# Designing a minibinder against a Ceratobasidium RlpA-like protein

The target is an RlpA-like protein double-psi beta-barrel domain-containing protein from Ceratobasidium.

Target sequence: MFSKVFAVATALVGAGSMLTGAAALPANITESAIAARAIDPAGTHTGQLTYFEIGLGACGWWNRNDEWVAAISHELYDNYPGYAGGNPNNNPVCGRTASITYGGKTITVGIVDRCEGCALWDVDLSPSAFQQFAPLASGRLYGATWHFN

Starting binder: MRVVRIRWEVVAREGDRILVEAELLLRSPDGDVEVEYEAYLPADVSDDEILAVASEARRELRARGIIR

Predicted starting complex, target first:
């Protein structure tokens, strides 16, 4: 059923070898292109800011509410370049930082978690990080910009 | 069941009051259950009082025997 094959044509590999089996090049480039729909994390993003209780995150770390950390959306997390699925702790996004600007103020947060309820470019912050921008009674901040570092 | 995620949302603003919702995800061997606990607070409430809505929710769930 799952016929998705990611093959790096680099190697025609079997140097000097017959192509029988060992060098099965992908004949279905279209299928591979569809299967490899990673989301490009580059550039400046615009999204909403919220906050949640910090604890054990998708990256496998325990963090606290007083650390400047964040969760990115499930869409971005699950489709982040180089993430193979399976163990969520093994996402290349884990440990990256992001610079977030709102209201003329910029802070840096560490990415530690995955947000199920977030839109693609929204960021769910530790309470302490959110508090750098606004009182918690603000609830949700609109139009923040951010980029990975 | 145990609590595995809590988030807060301000779900309504009514004059000088806000309605704060703590949304808790509970995990059991049979799956996850989401519960919501709401509190009306003064709009000028401190940040600590907003965070405490989650503590209130945990205490209520514990009192009902839903979580440890």
């Amino acid at each position: 059923m799952f016929s998705k094959v990611f093959a790096v044509a680099t190697a025609l590999v079997g140097a000097g070898s017959m192509l029988t089996g060992a060098a099965a090049l992908p004949a279905n480039i279209t299928e591979s292109a569809i299967a490899a729909r990673a989301i490009d994390p580059a550039g400046t993003h615009t999204g909403q800011l919220t906050y949640f209780e910090i604890g054990l995150g998708a990256c496998g770390w325990w963090n606290r509410n007083d650390e400047w950390v964040a969760a990115i959306s499930h869409e971005l997390y699950d489709n982040y370049p180089g993430y193979a699925g399976g163990n969520p702790n093994n996402n290349p996004v884990c440990g990256r930082t992001a610079s977030i600007t709102y209201g003329g103020k910029t802070i840096t947060v560490g990415i530690v978690d995955r947000c199920e309820g977030c839109a693609l470019w929204d960021v769910d912050l530790s309470p302490s990080a959110f508090q750098q921008f606004a009182p918690l009674a603000s609830g949700r901040l609109y139009g923040a910009t951010w980029h990975f570092n | 069941m145990r609590v595995v995620r809590i988030r807060w949302e301000v779900v309504a603003r009514e004059g000088d009051r806000i309605l704060v919702e703590a949304e808790l995800l509970l995990r059991s061997p049979d799956g996850d259950v989401e519960v919501e606990y709401e509190a009306y607070l003064p709009a000028d409430v401190s940040d600590d009082e907003i965070l405490a809505v989650a503590s209130e929710a945990r205490r209520e769930l514990r009192a009902r025997g839903i979580i440890r």

Nothing here is measured in a lab: every structure and every outcome is a computed prediction.

## Trial 1: p.Glu9Asp/p.Arg13Tyr/p.Ile50Leu

On the binder's first strand, Glu9 has no steady partner, while Arg13 hydrogen-bonds to the backbone of target Ala137 and Ser138. The binder's helix rests Ile50 against target Leu136 and Ala137. This variant is predicted to bind far worse than the starting design, which remains the baseline. No reliable pose emerges, so no single mutation can be blamed.

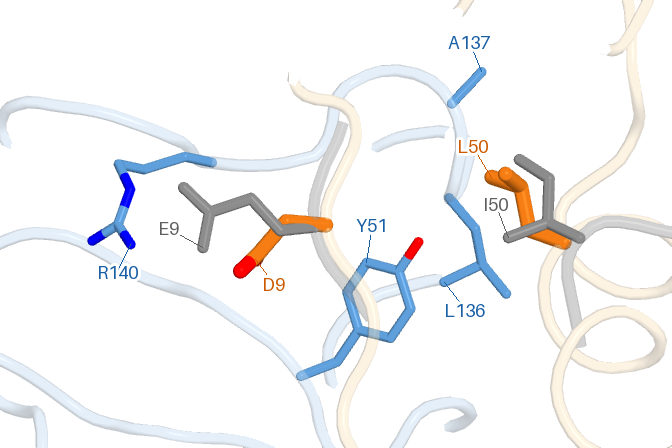
Mutations p.Ile50Leu/p.Glu9Asp overlaid on the baseline pose, with old side chains gray, new ones orange, and target Tyr51, Leu136, Ala137 and Arg140 blue. Each close-up shows one of several predicted models, with close polar atoms joined by dashes; the description keeps to bonds found in a majority of the models.

## Trial 2: p.Glu9Asp

The binder's unpartnered Glu9 is shortened on its own, keeping its charge. The result for predicted binding is a loss relative to the baseline. Asp9 forms a salt bridge with target Arg140, and binder Arg7 gains a hydrogen bond to target Thr50. These added contacts do not explain the loss, and the mutation is set aside.

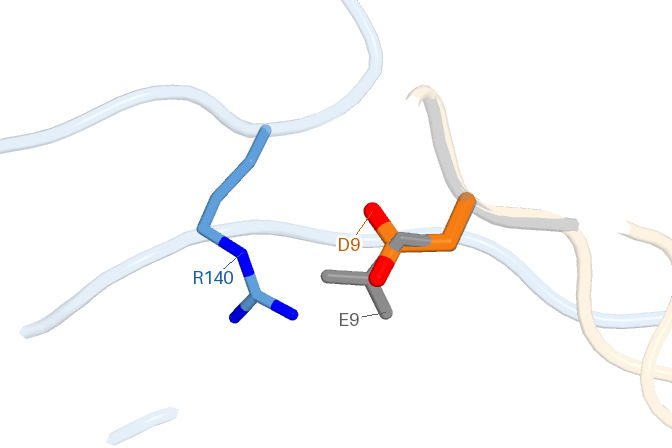
Mutation p.Glu9Asp beside target Arg140.

## Trial 3: p.Arg5Gly

Binder Arg5, on the first strand, forms a salt bridge with target Asp113. The modeled complex suggests that glycine greatly loosens binding, so the baseline stands. Gly5 makes no steady contact, and removing the side chain may also leave the strand too flexible.

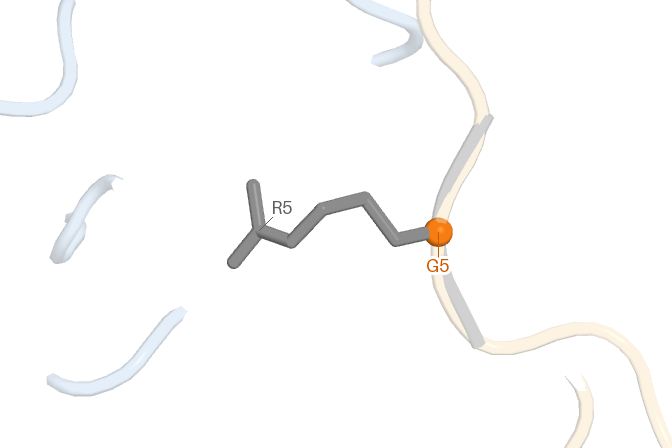
Mutation p.Arg5Gly, with no target residue near enough to draw.

## Trial 4: p.Trp8Tyr

The binder's first strand sets Trp8 against target Tyr51, Phe52 and Glu53. With tyrosine, predicted binding drops sharply, and Trp8 stays. Tyr8 adds a backbone hydrogen bond with target Tyr51, which binder Ile50 now also touches, but loses the packing against target Glu53. Its hydroxyl may be costly to bury here.

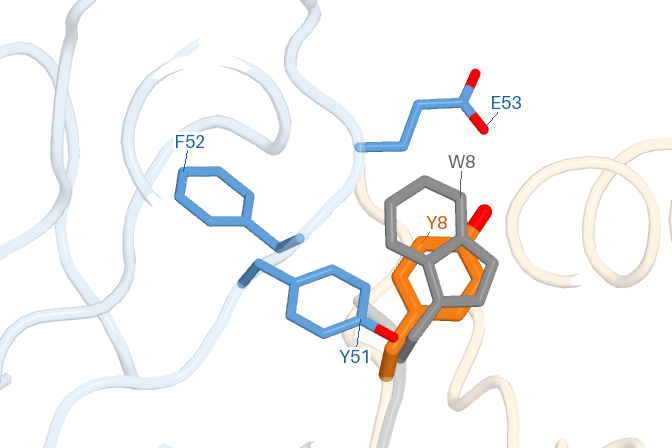
Mutation p.Trp8Tyr with target Tyr51, Phe52 and Glu53.

## Trial 5: p.Ile6Leu/p.Arg7Met/p.Val10Ile

Along the binder's first strand, Ile6 touches target Glu53 and shares a backbone hydrogen bond with it. Binder Arg7 lies against target Phe52, near the target's similarly charged Arg140, and binder Val10 meets target Ala137 and Gly139. The variant is expected to bind far worse and is discarded. It has no dependable pose, so the cause is unclear; any relief of charge repulsion appears insufficient.

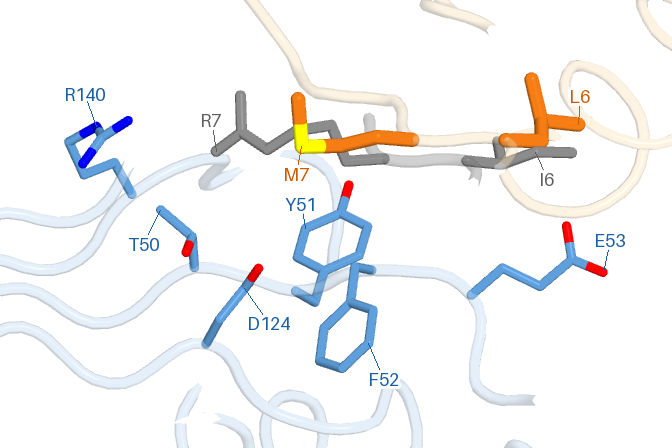
Mutations p.Ile6Leu/p.Arg7Met on the baseline pose, with target Thr50, Tyr51, Phe52, Glu53, Asp124 and Arg140.

## Trial 6: p.Leu51Val

From the binder's helix, Leu51 reaches target Pro127 and Leu136. In computed binding, the result is a large loss, and the baseline is unchanged. The variant cannot be placed with confidence. Valine is shorter and less suited to helices, so it probably fills this hydrophobic patch poorly.

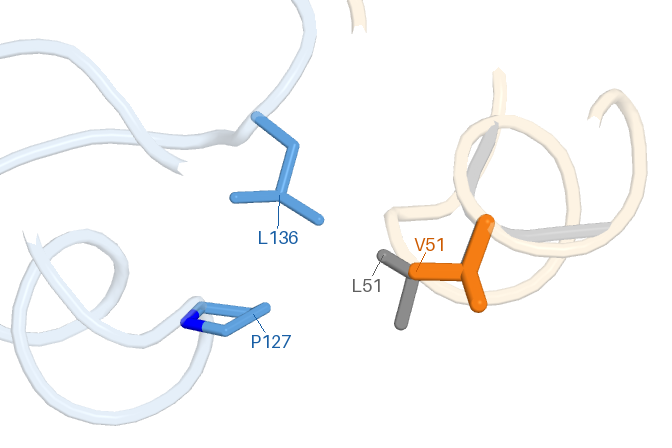
Mutation p.Leu51Val on the baseline pose, with target Pro127 and Leu136.

## Trial 7: p.Arg5Leu/p.Ala54Pro/p.Arg58Lys

Binder Arg5 pairs with target Asp113. In the binder's helix, Ala54 has no steady contact and Arg58 forms a salt bridge with target Glu53. Modeling suggests that this combination greatly loosens binding, and it is dropped. No convincing pose remains. Proline may break the helix, but its effect is not isolated.

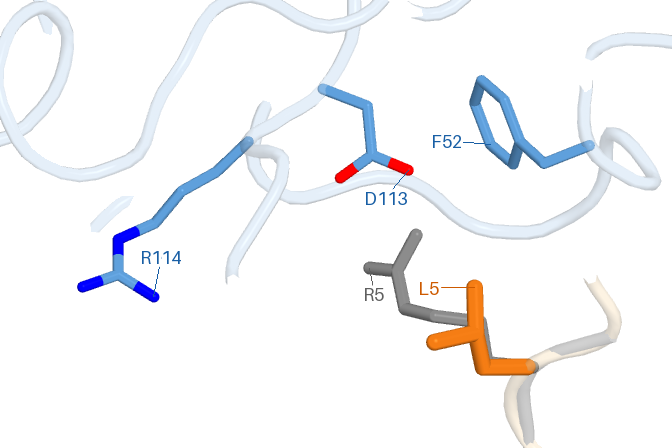
Mutation p.Arg5Leu on the baseline pose, with target Phe52, Asp113 and Arg114.

## Trial 8: p.Arg13Tyr

Binder Arg13, which hydrogen-bonds to the backbone of target Ala137 and Ser138, now changes alone. Predicted binding drops, so arginine stays. Tyr13 bonds to the same residues, leaving the loss unexplained by contacts. A flexible, positively charged donor may suit backbone carbonyls better.

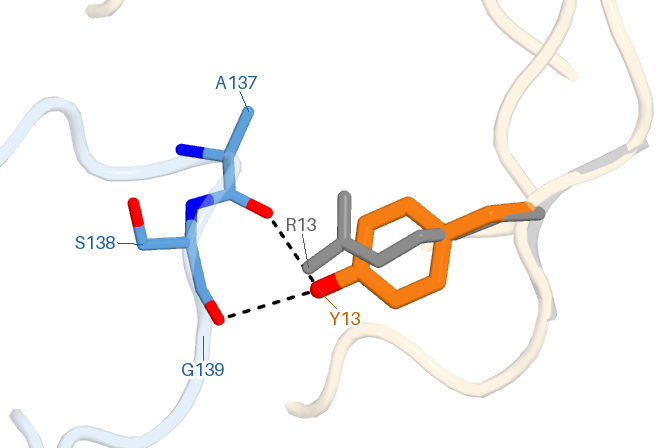
Mutation p.Arg13Tyr with target Ala137, Ser138 and Gly139.

## Trial 9: p.Ile6His/p.Glu9Asp/p.Arg13Phe

Three first-strand binder residues change: Ile6, paired with target Glu53; the unpartnered Glu9; and Arg13, bonded to target Ala137 and Ser138. This variant is predicted to bind far worse and is not kept. Its pose is uncertain. Phenylalanine cannot supply arginine's side-chain hydrogen bonds, although all three mutations may contribute.

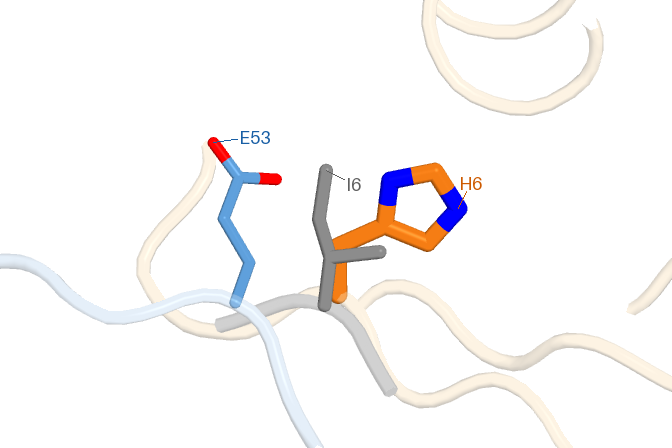
Mutation p.Ile6His on the baseline pose, beside target Glu53.

## Trial 10: p.Arg5His

Histidine replaces binder Arg5, the salt-bridge partner of target Asp113. For predicted binding, the result is a gain, and this variant becomes the baseline. His5 gives up the salt bridge and lies against target Phe52. Taken with the glycine result, this suggests that the position benefits from a side chain that meets the target, and that a compact ring serves better than a long charged chain.

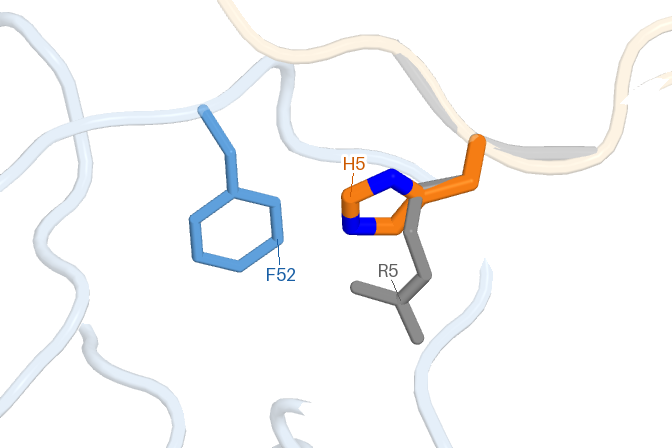
Mutation p.Arg5His beside target Phe52.

## Trial 11: p.Val10Thr/p.Glu38Ile/p.Leu41Ala

Binder Val10 sits against target Ala137 and Gly139. On the binder's third strand, Glu38 grazes target Lys4 and Val5, and Leu41 brushes target Phe2. The modeling points to much looser binding, so none of these mutations is retained. There is no trustworthy pose to inspect. Threonine may bring unwelcome polarity to a nonpolar contact, or alanine may weaken the binder's own packing.

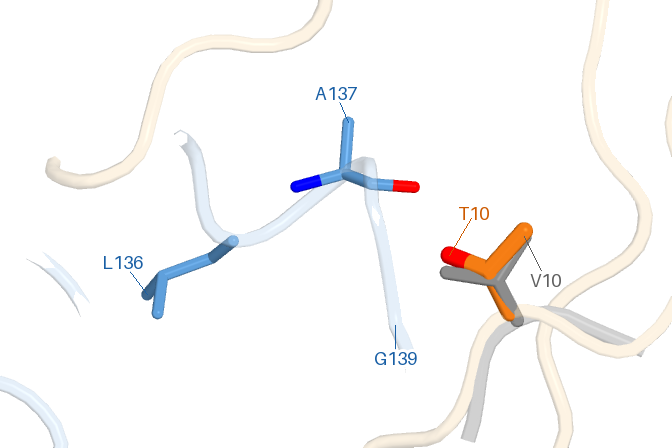
Mutation p.Val10Thr on the baseline pose, with target Leu136, Ala137 and Gly139.

## Trial 12: p.Tyr40Trp

On the binder's third strand, Tyr40 touches target Phe2 and shares a backbone hydrogen bond with it. With tryptophan, predicted binding holds about steady, and the baseline is unchanged. Trp40 keeps the packing but loses the hydrogen bond, while binder Glu56 gains a salt bridge with target Lys4. These changes may roughly cancel.

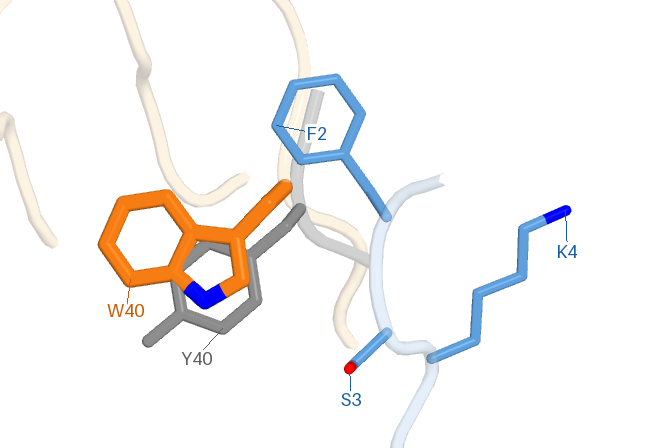
Mutation p.Tyr40Trp with target Phe2, Ser3 and Lys4.

## Trial 13: p.Trp8Phe/p.Val33Arg/p.Tyr40Trp

Binder Trp8 contacts target Tyr51, Phe52 and Glu53. On the binder's third strand, Val33 skims target Ala9 and Tyr40 meets target Phe2. This variant is predicted to bind better, and all three mutations enter the baseline.

Phe8 keeps tryptophan's partners and adds a backbone hydrogen bond with target Tyr51, while binder Arg33 and Trp40 make no steady contact. Binder His5 gains hydrogen bonds to target Asp113 and Asp124, binder Arg7 meets target Thr50, and binder Asp47 loses touch with target Pro135. A smaller ring without tyrosine's hydroxyl plausibly fits position 8 well, but the gain belongs to the combination.

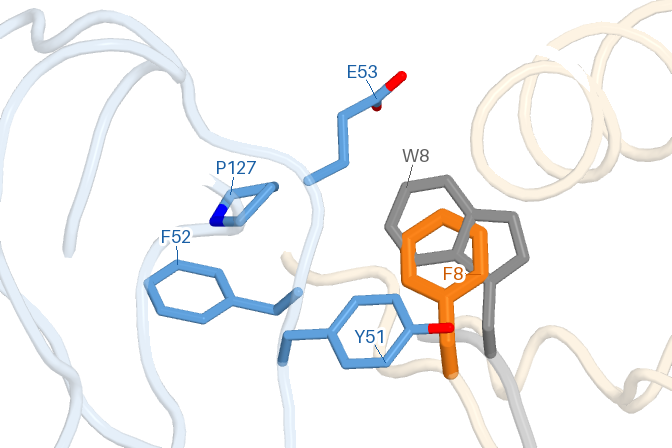
Mutation p.Trp8Phe with target Tyr51, Phe52, Glu53 and Pro127.

## Trial 14: p.Arg58Tyr

Arg58 links the binder's helix to target Glu53 through a salt bridge. The result for computed binding is a large loss, so arginine remains. Tyr58 finds no steady partner and the pose shifts, suggesting that the charge pair helps orient the binder.

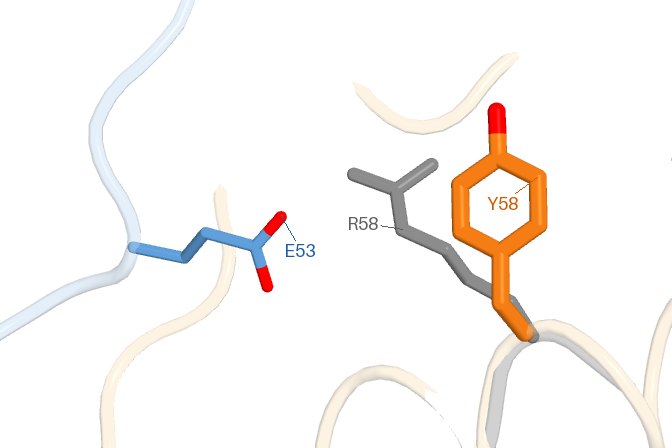
Mutation p.Arg58Tyr with target Glu53.

## Trial 15: p.Phe8Val/p.Glu9Arg/p.Glu34Ala

Binder Phe8 lies against target Tyr51, Phe52 and Glu53, and in this baseline binder Glu9 forms a salt bridge with target Arg140. Glu34, on the binder's third strand, just reaches target Glu116 and Gly117. Modeling suggests much looser binding, and the baseline holds. No pose is reliable. Losing the ring and placing a positive charge near target Arg140 could both hurt.

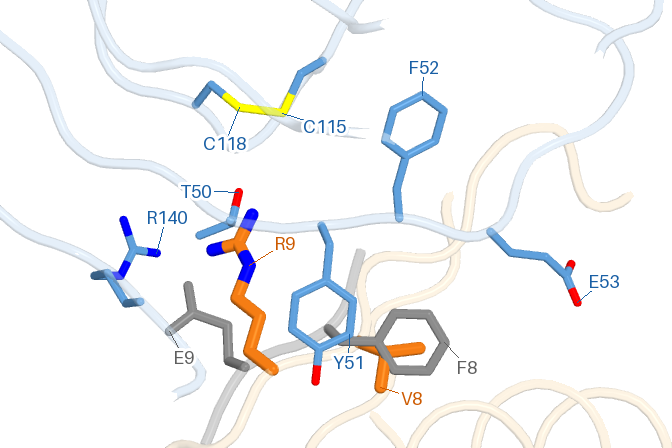
Mutations p.Phe8Val/p.Glu9Arg on the baseline pose, with target Thr50, Tyr51, Phe52, Glu53, Cys115, Cys118 and Arg140.

## Trial 16: p.Glu9Asp/p.Glu34Ile/p.Ala39Val

Binder Glu9 pairs with target Arg140. On the binder's third strand, Glu34 grazes target Glu116 and Gly117, and Ala39 has no steady contact. Predicted binding rises, and all three mutations are kept.

Asp9 retains the salt bridge and also packs against target Arg140. Binder Ile34 rests on target Glu116, binder Val39 has no steady partner, and binder Arg7 now touches target Cys118. Removing a negative charge near target Glu116 may help, though no mutation is isolated here. Because p.Glu9Asp alone hurt the starting design, either its effect depends on its surroundings or the other mutations outweigh it.

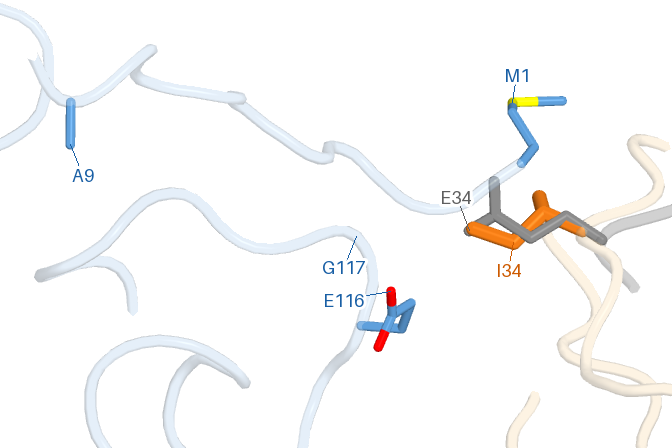
Mutation p.Glu34Ile with target Met1, Ala9, Glu116 and Gly117.

## The resulting design

The best design comes from trial 16 and is predicted to bind far better than the start. It carries p.Arg5His/p.Trp8Phe/p.Glu9Asp/p.Val33Arg/p.Glu34Ile/p.Ala39Val/p.Tyr40Trp.

Final binder: MRVVHIRFDVVAREGDRILVEAELLLRSPDGDRIVEYEVWLPADVSDDEILAVASEARRELRARGIIR

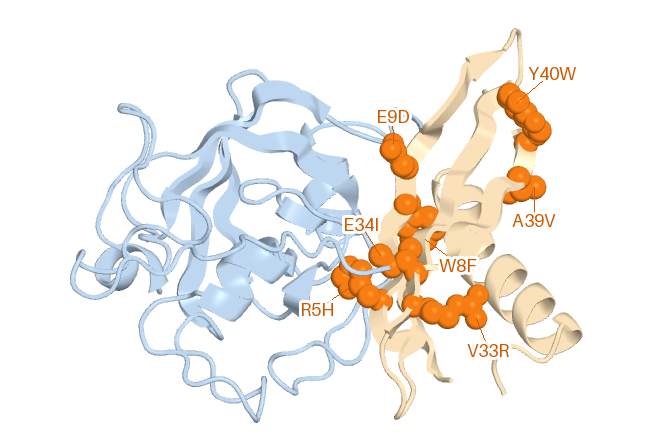
The final complex, with the target pale blue, the binder pale orange, and side chains that differ from the start as orange spheres.

## What this target wants from a binder

The predictions favor a first strand whose positions 6 and 8 make backbone hydrogen bonds with target Glu53 and Tyr51. They favor phenylalanine at binder position 8, and histidine at 5, where it meets target Phe52, Asp113 and Asp124. The best design also offers an acid at 9 to target Arg140 and an uncharged side chain at 34 to target Glu116, though neither is shown to help alone.

Around target Pro127, Leu136 and Ala137, the modeled interface relies on the binder's hydrophobic Val10, Ile18, Ile50 and Leu51, with binder Asp47 hydrogen-bonding to target Gln131 and the Leu136 backbone. Arginine is favored at binder position 13 for the backbone of target Ala137 and Ser138, and at 58 for target Glu53.

The single mutations argue against glycine at binder position 5, valine at 51, and tyrosine at 8, 13 or 58. A helix proline and a positive charge at 9 also look risky, though they appear only in combinations.